Researcher: The target is a Clostridia glutamate decarboxylase, possibly just one domain of it: MWTVIYIASDKETALKVEEAIRSEGFLVATREVMKSKRHGCYIEVIVPESEAQEAQNVILEKNL

The starting binder is a nanobody, numbered sequentially along its chain: QVQLVESGGGLVQAGGSLRLSCTASGYSVSDLLVAWYRQAPGKERELVAAIVSEDYTYYADSVKGRFTISRDNTKNTVSLQMDSLKPEDTAVYYCNAIDLYSVYSPLEDFWGQGTQVTVSS

A model of the two together, with the target as the first chain:
Amino acid sequence: MWTVIYIASDKETALKVEEAIRSEGFLVATREVMKSKRHGCYIEVIVPESEAQEAQNVILEKNL
Amino acid sequence: QVQLVESGGGLVQAGGSLRLSCTASGYSVSDLLVAWYRQAPGKERELVAAIVSEDYTYYADSVKGRFTISRDNTKNTVSLQMDSLKPEDTAVYYCNAIDLYSVYSPLEDFWGQGTQVTVSS
């Protein structure tokens, strides 16, 4: 079971968040989602639910 | 919708090996995050291994050095090679997948029906 912990409007931001979490040894991925033709795409940063709290803590600690 | 079929489970002696396979239909495995979970009787389902990309694999500490996850795009299959098996590895093993490229779809993960692995001493 996987959950979204961060939503980014661009790949650079999503990859920065992903790398921060991965560098702490946690499993993480990015998921590209086309929302609509008018509103374009966004990128979800996803983690296993068992890692969600630790991943959120990394985001907070690094001011991301 | 992704359909996942596990195979390769069975009964094996401690110290032995098994190779599990997860075949996806309806999707290319190159577009999926694939993970293996296991659940022993009376325990919670736990993450065992995952493959995010060719260069990004993950293993739980309890299986590092003994299990290897790999992906074969030509067979549309993700495999879990399990070596040096212990009785503690006895569980139902489940294939889990997430589509990493979606159009108008919320996050949803998909599960196979599971395959039993039994390691006797």

Where does it sit?

Modeller: Its CDR3 pairs backbone to backbone with the target strand at E32 and M34, and makes several hydrogen bonds to target R31. CDR2 covers target R22 and L27, while binder L33, I98 and L107 gather around target W2. All structures and outcomes here come from computation, not experiment.

Researcher: If the S53N/Y58W candidate were built, would it beat the starting sequence at binding the target?

Modeller: Most likely, yes. In CDR2, S53 has no steady contact, whereas the longer N53 hydrogen-bonds to both the backbone and side chain of target T30. W58 keeps the tyrosine's packing on target L27 and adds a hydrogen bond to the target's G25 backbone. Either could outweigh the few contacts lost at binder D55 and Y56. This becomes the parent sequence, on which further mutations are made.

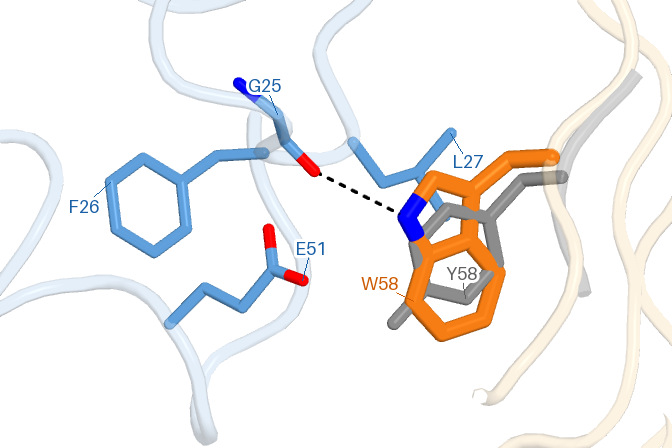
Y58W beside target G25, F26, L27 and E51, with the old side chain gray, the new one orange and target residues blue. Only one of the repeated predictions is pictured each time, with dashes for its possible hydrogen bonds; only those that persist from model to model count as bonds in the text.

Researcher: Relative to the parent sequence, is S102T/S105P a tighter or a looser binder?

Modeller: Looser, by prediction. In CDR3, S102 bonds to target R31 and pairs with the backbone of E32 and M34, but T102 only grazes them. P105 lacks the serine's backbone bond to R31, and binder N53 lets go of target T30. The loop seems to sit less well, though either mutation could be responsible.

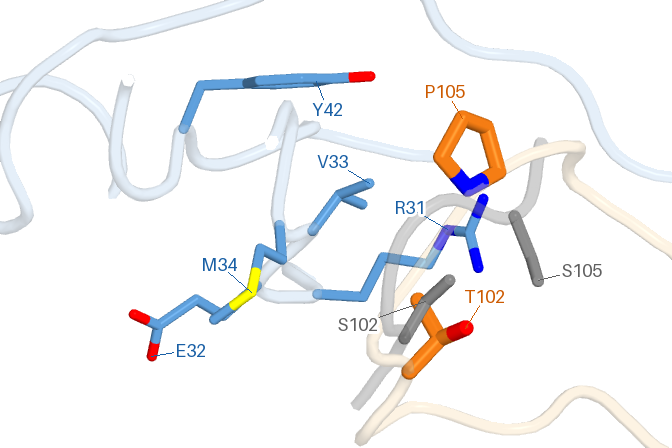
S102T/S105P with target R31, E32, V33, M34 and Y42.

Researcher: What does Y101F/S105P do to binding?

Modeller: It is predicted to weaken it. F101 rests on target E32 as the tyrosine does, and P105 keeps the backbone bond to target R31. The losses lie elsewhere: binder N53's bonds to target T30 and binder Y104's pairing with target M34.

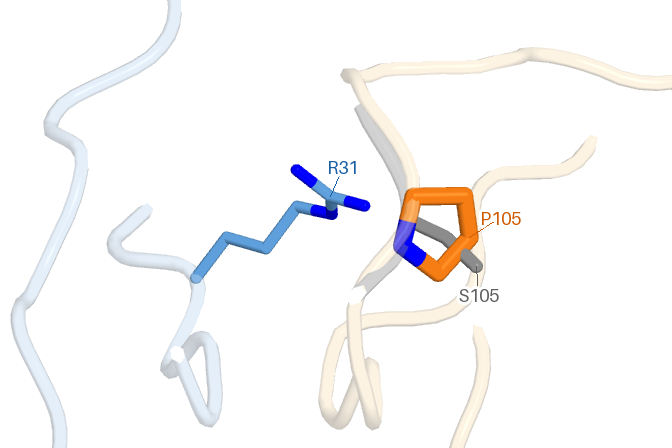
S105P next to target R31.

Researcher: What's N96L/V103T/S105P likely to do to binding?

Modeller: Likely enhance it. L96 trades a hydrogen bond to target W2 for nonpolar packing on its ring. T103 settles against target M34, which the valine only brushes. P105 keeps the R31 bond and adds packing on target V33, while binder Y104 leaves M34 and bonds to R31 through its backbone. Proline at 105 has now appeared with both outcomes, so its value may depend on its neighbours. All three mutations join the parent sequence.

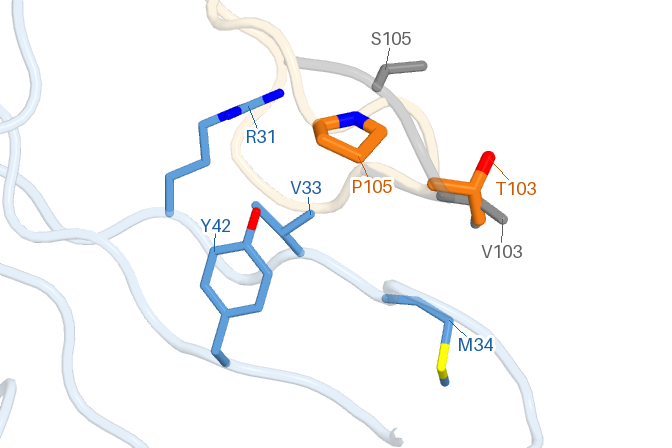
S105P and V103T among target R31, V33, M34 and Y42.

Researcher: Does S102K/P106Q/D109V bind more tightly than the parent sequence?

Modeller: No, far less tightly in the prediction, which finds no reliable binding arrangement. In the parent, S102 pairs with the target strand, P106's backbone bonds to target R31, and D109 lies against target M1. A long, positive lysine near R31 could be unwelcome, as could losing proline's rigidity, but these effects can't be separated.

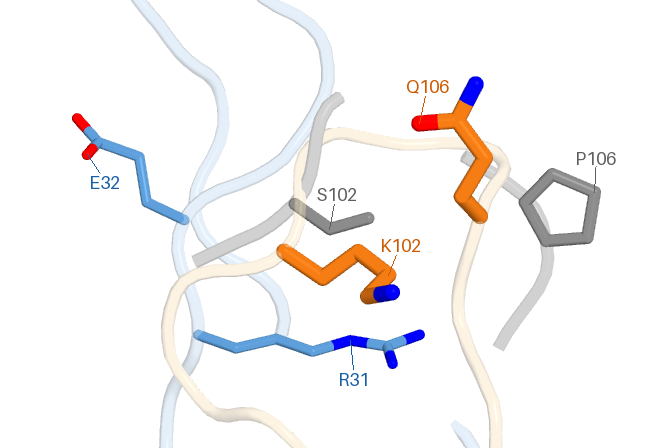
S102K and P106Q near target R31 and E32.

Researcher: Would A50V/L107V, if built, outdo the parent sequence?

Modeller: Probably not; it would fall far short, and the model cannot place it with confidence. The parent's small A50 fits against target L27, and its L107 reaches target W2, T3, R31 and I46. Valine may be too bulky for the first spot and too short for the second.

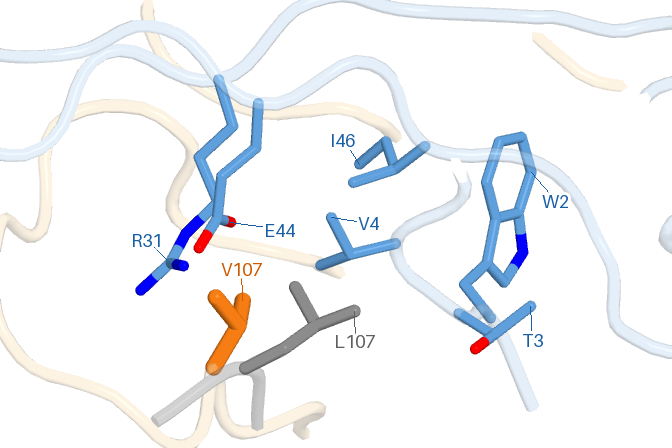
L107V, overlaid on the parent's pose, with target W2, T3, V4, R31, E44 and I46.

Researcher: Is L100M/S102T tighter or looser than the parent sequence?

Modeller: It is computed to be looser. M100 keeps the leucine's contacts and also reaches target I46. T102 keeps the strand pairing this time and packs on target V33, but lacks serine's hydrogen bond to R31. Binder N53 also drops a bond to target T30. Extra packing may not repay those polar losses.

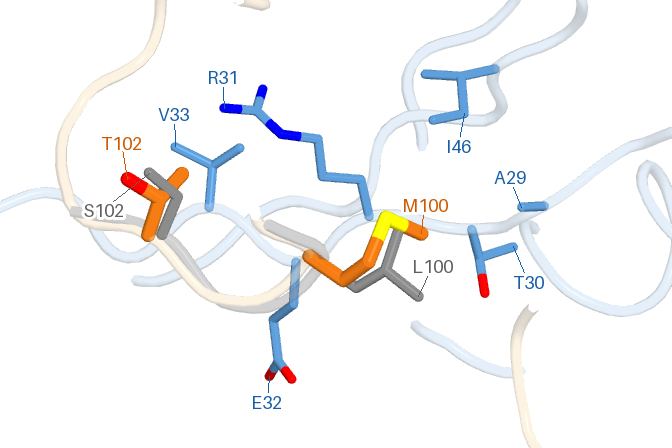
L100M/S102T with target A29 through V33 and I46.

Researcher: How does Y101W/Y104F affect binding?

Modeller: It greatly weakens predicted binding. W101 still lies on target E32, and F104 retains the backbone bond to target R31. Binder N53 loses both bonds to target T30, but the contacts don't readily explain so large a drop.

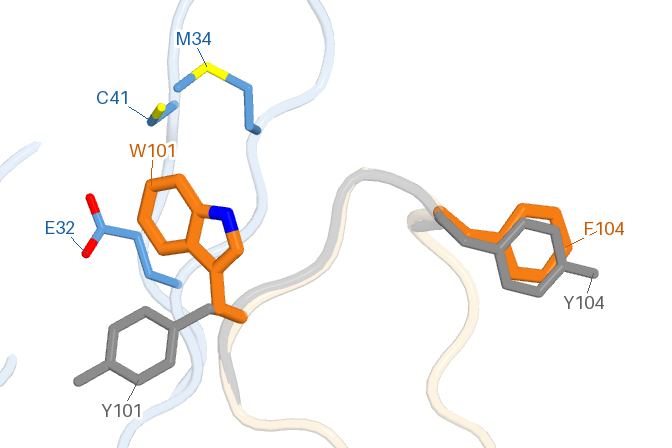
Y101W/Y104F beside target E32, M34 and C41.

Researcher: What is N53T/Y104S likely to do?

Modeller: Likely diminish binding. N53 packs on target A29 and bonds twice to T30, whereas T53 holds no lasting contact, perhaps because it is too short. S104 preserves the backbone bond to target R31, although binder L100 and P105 lose their packing on that strand.

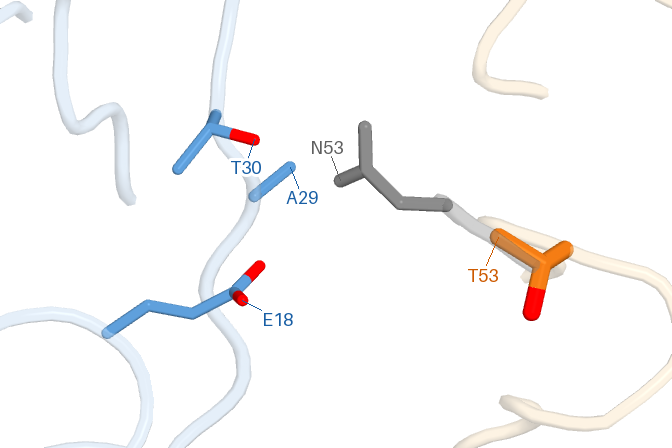
N53T near target E18, A29 and T30.

Researcher: Does L33I/N53T/P106L hold the target more tightly than the parent sequence?

Modeller: No, less tightly, according to the model. In CDR1, I33 extends the leucine's packing from target W2 to A29 and I46. But T53 again forfeits the asparagine's contacts, and L106 loses proline's backbone bond to target R31. Even with a new salt bridge from binder D99 to R31, the candidate falls behind.

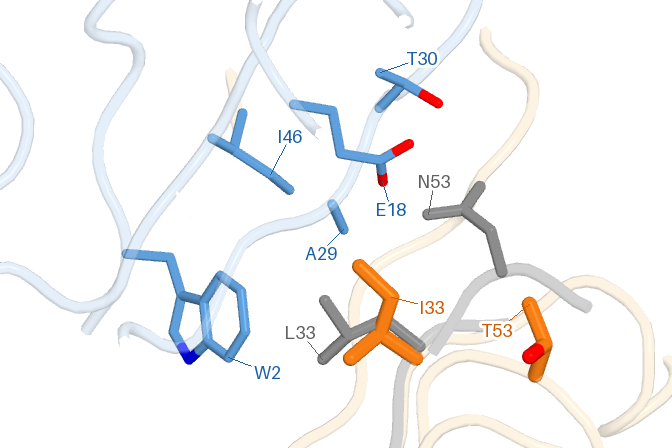
L33I and N53T with target W2, E18, A29, T30 and I46.

Researcher: Suppose W58Y/T103V were built. Would it beat the parent sequence?

Modeller: Probably not; it would trail by a wide margin. Both mutations restore starting residues. Y58 still packs on target L27, but V103 hardly reaches target M34, where threonine packs. Binder L47 leaves target P48, and binder N53 loses a bond to T30. This suggests that at least one of W58 and T103 matters considerably.

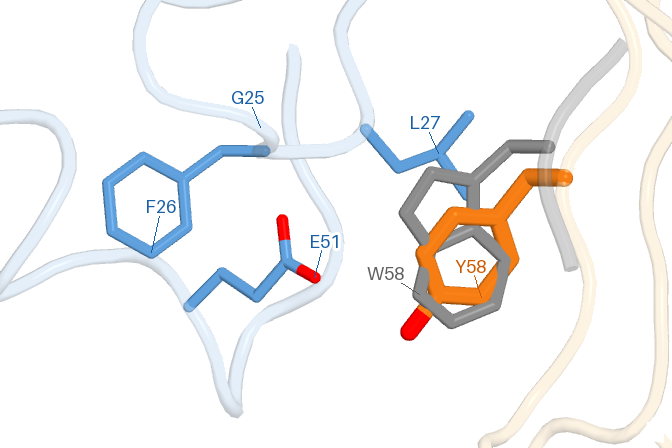
W58Y beside target G25, F26, L27 and E51.

Researcher: Against the parent sequence, is A50T/Y56N tighter or looser?

Modeller: It is expected to be much looser, with no trustworthy pose. In CDR2, A50 packs on target L27 and Y56 on target R22. Both branched replacements at 50 accompany this result, hinting at limited room, though neither comes alone. Asparagine also removes the ring that lies against the arginine.

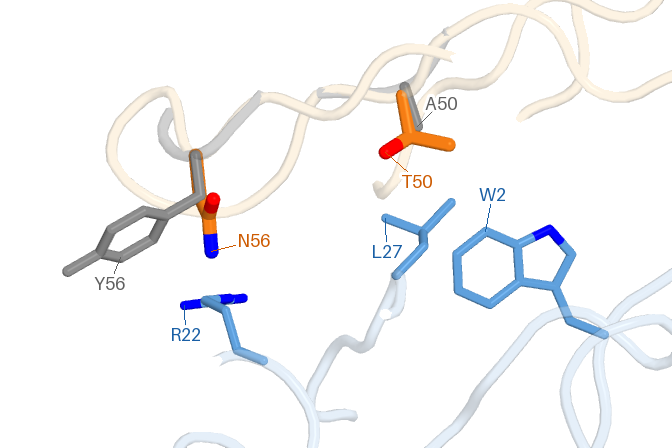
A50T/Y56N, overlaid on the parent's pose, with target W2, R22 and L27.

Researcher: What does L33E/T103I/P105L do to binding?

Modeller: It sharply weakens it in the prediction, leaving the docking uncertain. The parent's L33, T103 and P105 pack on target W2, M34 and V33 respectively. Glutamate would bring a charge into a nonpolar patch, a plausible cost, and the other two may reshape CDR3.

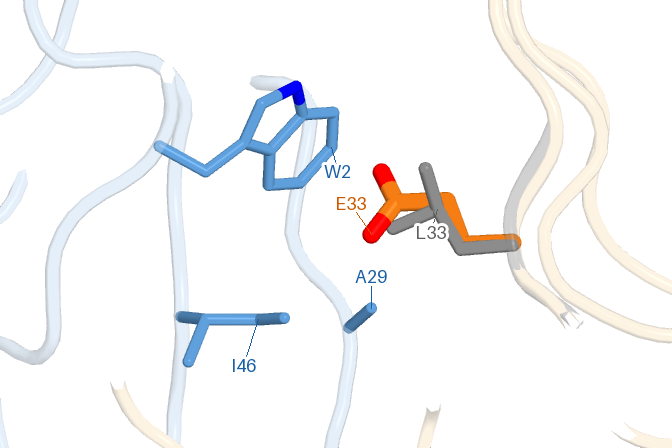
L33E, overlaid on the parent's pose, near target W2, A29 and I46.

Researcher: What's the likely effect of L96G/L100V?

Modeller: Likely much weaker binding. G96 has no side chain to replace leucine's packing on target W2. V100 keeps the backbone pairing with target E32 but no longer packs on R31. Both remove nonpolar surface, and glycine may also loosen the base of CDR3.

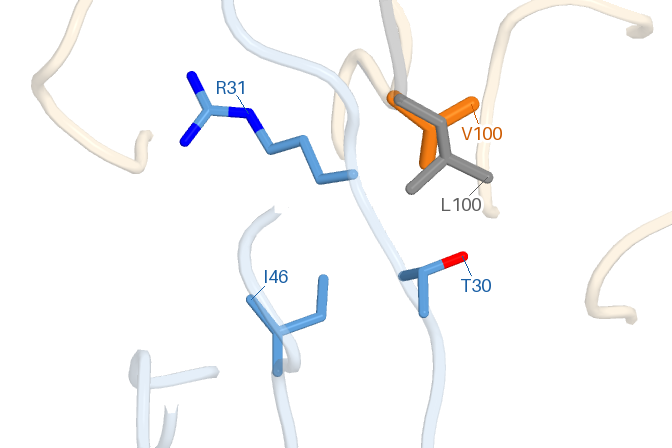
L100V beside target T30, R31 and I46.

Researcher: Does N53Y/D109A bind more tightly than the parent sequence?

Modeller: No, it is modelled as far weaker, with no convincing complex. Tyrosine may be too large for N53's place against target A29 and T30. Alanine removes the acidic side chain that D109 lays against target M1, so either mutation could contribute.

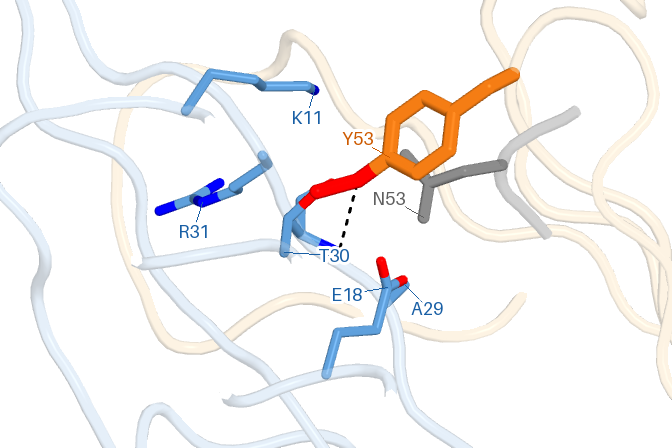
N53Y with target K11, E18, A29, T30 and R31.

Researcher: If D99E/D109E were built, would it bind better than the parent sequence?

Modeller: Most likely, yes. E99 keeps aspartate's backbone bond to target R31. E109 still packs on target M1 and now hydrogen-bonds to the backbone of both M1 and W2, plausibly thanks to its extra methylene. Framework residues Y37 and W111 also close onto M1, while binder L96, L100 and L107 lose some packing. The new contacts point to E109, although E99 may contribute. Both enter the parent sequence.

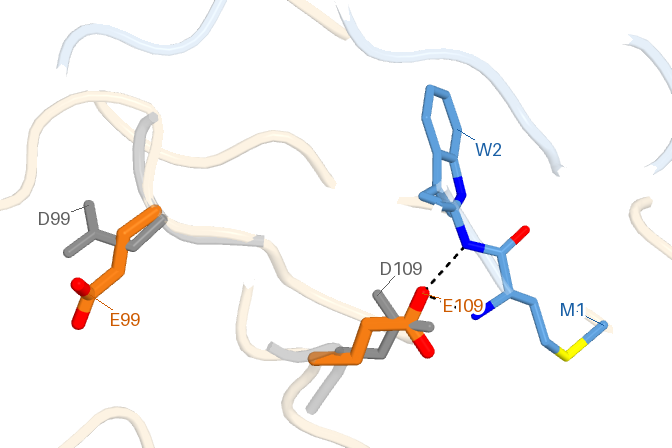
D109E and D99E with target M1 and W2.

Researcher: Is Y56D/Y101V a tighter or a looser binder than the parent sequence?

Modeller: Looser, the model predicts. D56 replaces tyrosine's packing on target R22 with a salt bridge, and V101 packs on target M34 instead of E32. A charge pair, costly to strip of water, may not make up for two lost aromatic rings.

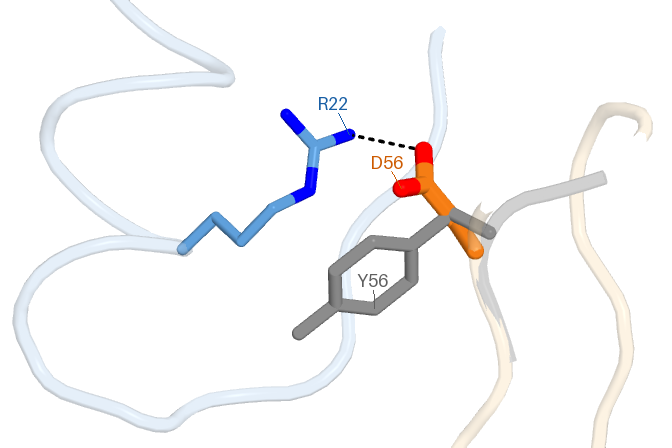
Y56D next to target R22.

Researcher: Which design comes out best overall?

Modeller: The one carrying S53N/Y58W/N96L/D99E/V103T/S105P/D109E. It has a confidently modelled interface and is predicted to bind far better than the start: QVQLVESGGGLVQAGGSLRLSCTASGYSVSDLLVAWYRQAPGKERELVAAIVNEDYTWYADSVKGRFTISRDNTKNTVSLQMDSLKPEDTAVYYCLAIELYSTYPPLEEFWGQGTQVTVSS

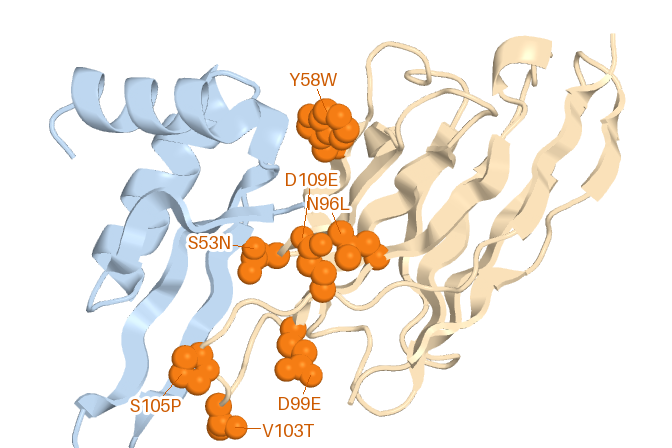
The whole final complex, with the target pale blue, the binder pale orange and side chains that differ from the start as orange spheres.

Researcher: So what does this target want from a binder?

Modeller: The predictions favor a CDR3 that pairs with the target backbone at E32 and M34, through binder L100 and S102, and surrounds target R31 with backbone hydrogen bonds. In that loop they favor serine at 102, threonine at 103, proline at 106 and, in this setting, proline at 105. Around target W2 and I46 they favor nonpolar side chains such as binder L33, I98 and L107, with the long acidic E109 reaching the target's first two residues.

In CDR2, the preferred set is asparagine at 53 for target T30, a small A50 and large W58 for target L27, and aromatic Y56 for target R22. Candidates fare worse when they enlarge binder position 50, replace N53 or S102, put a charge at 33, shorten the CDR3 leucines or alter the tyrosines at 56, 101 and 104. Because the mutations come in groups, each of these preferences is an inference.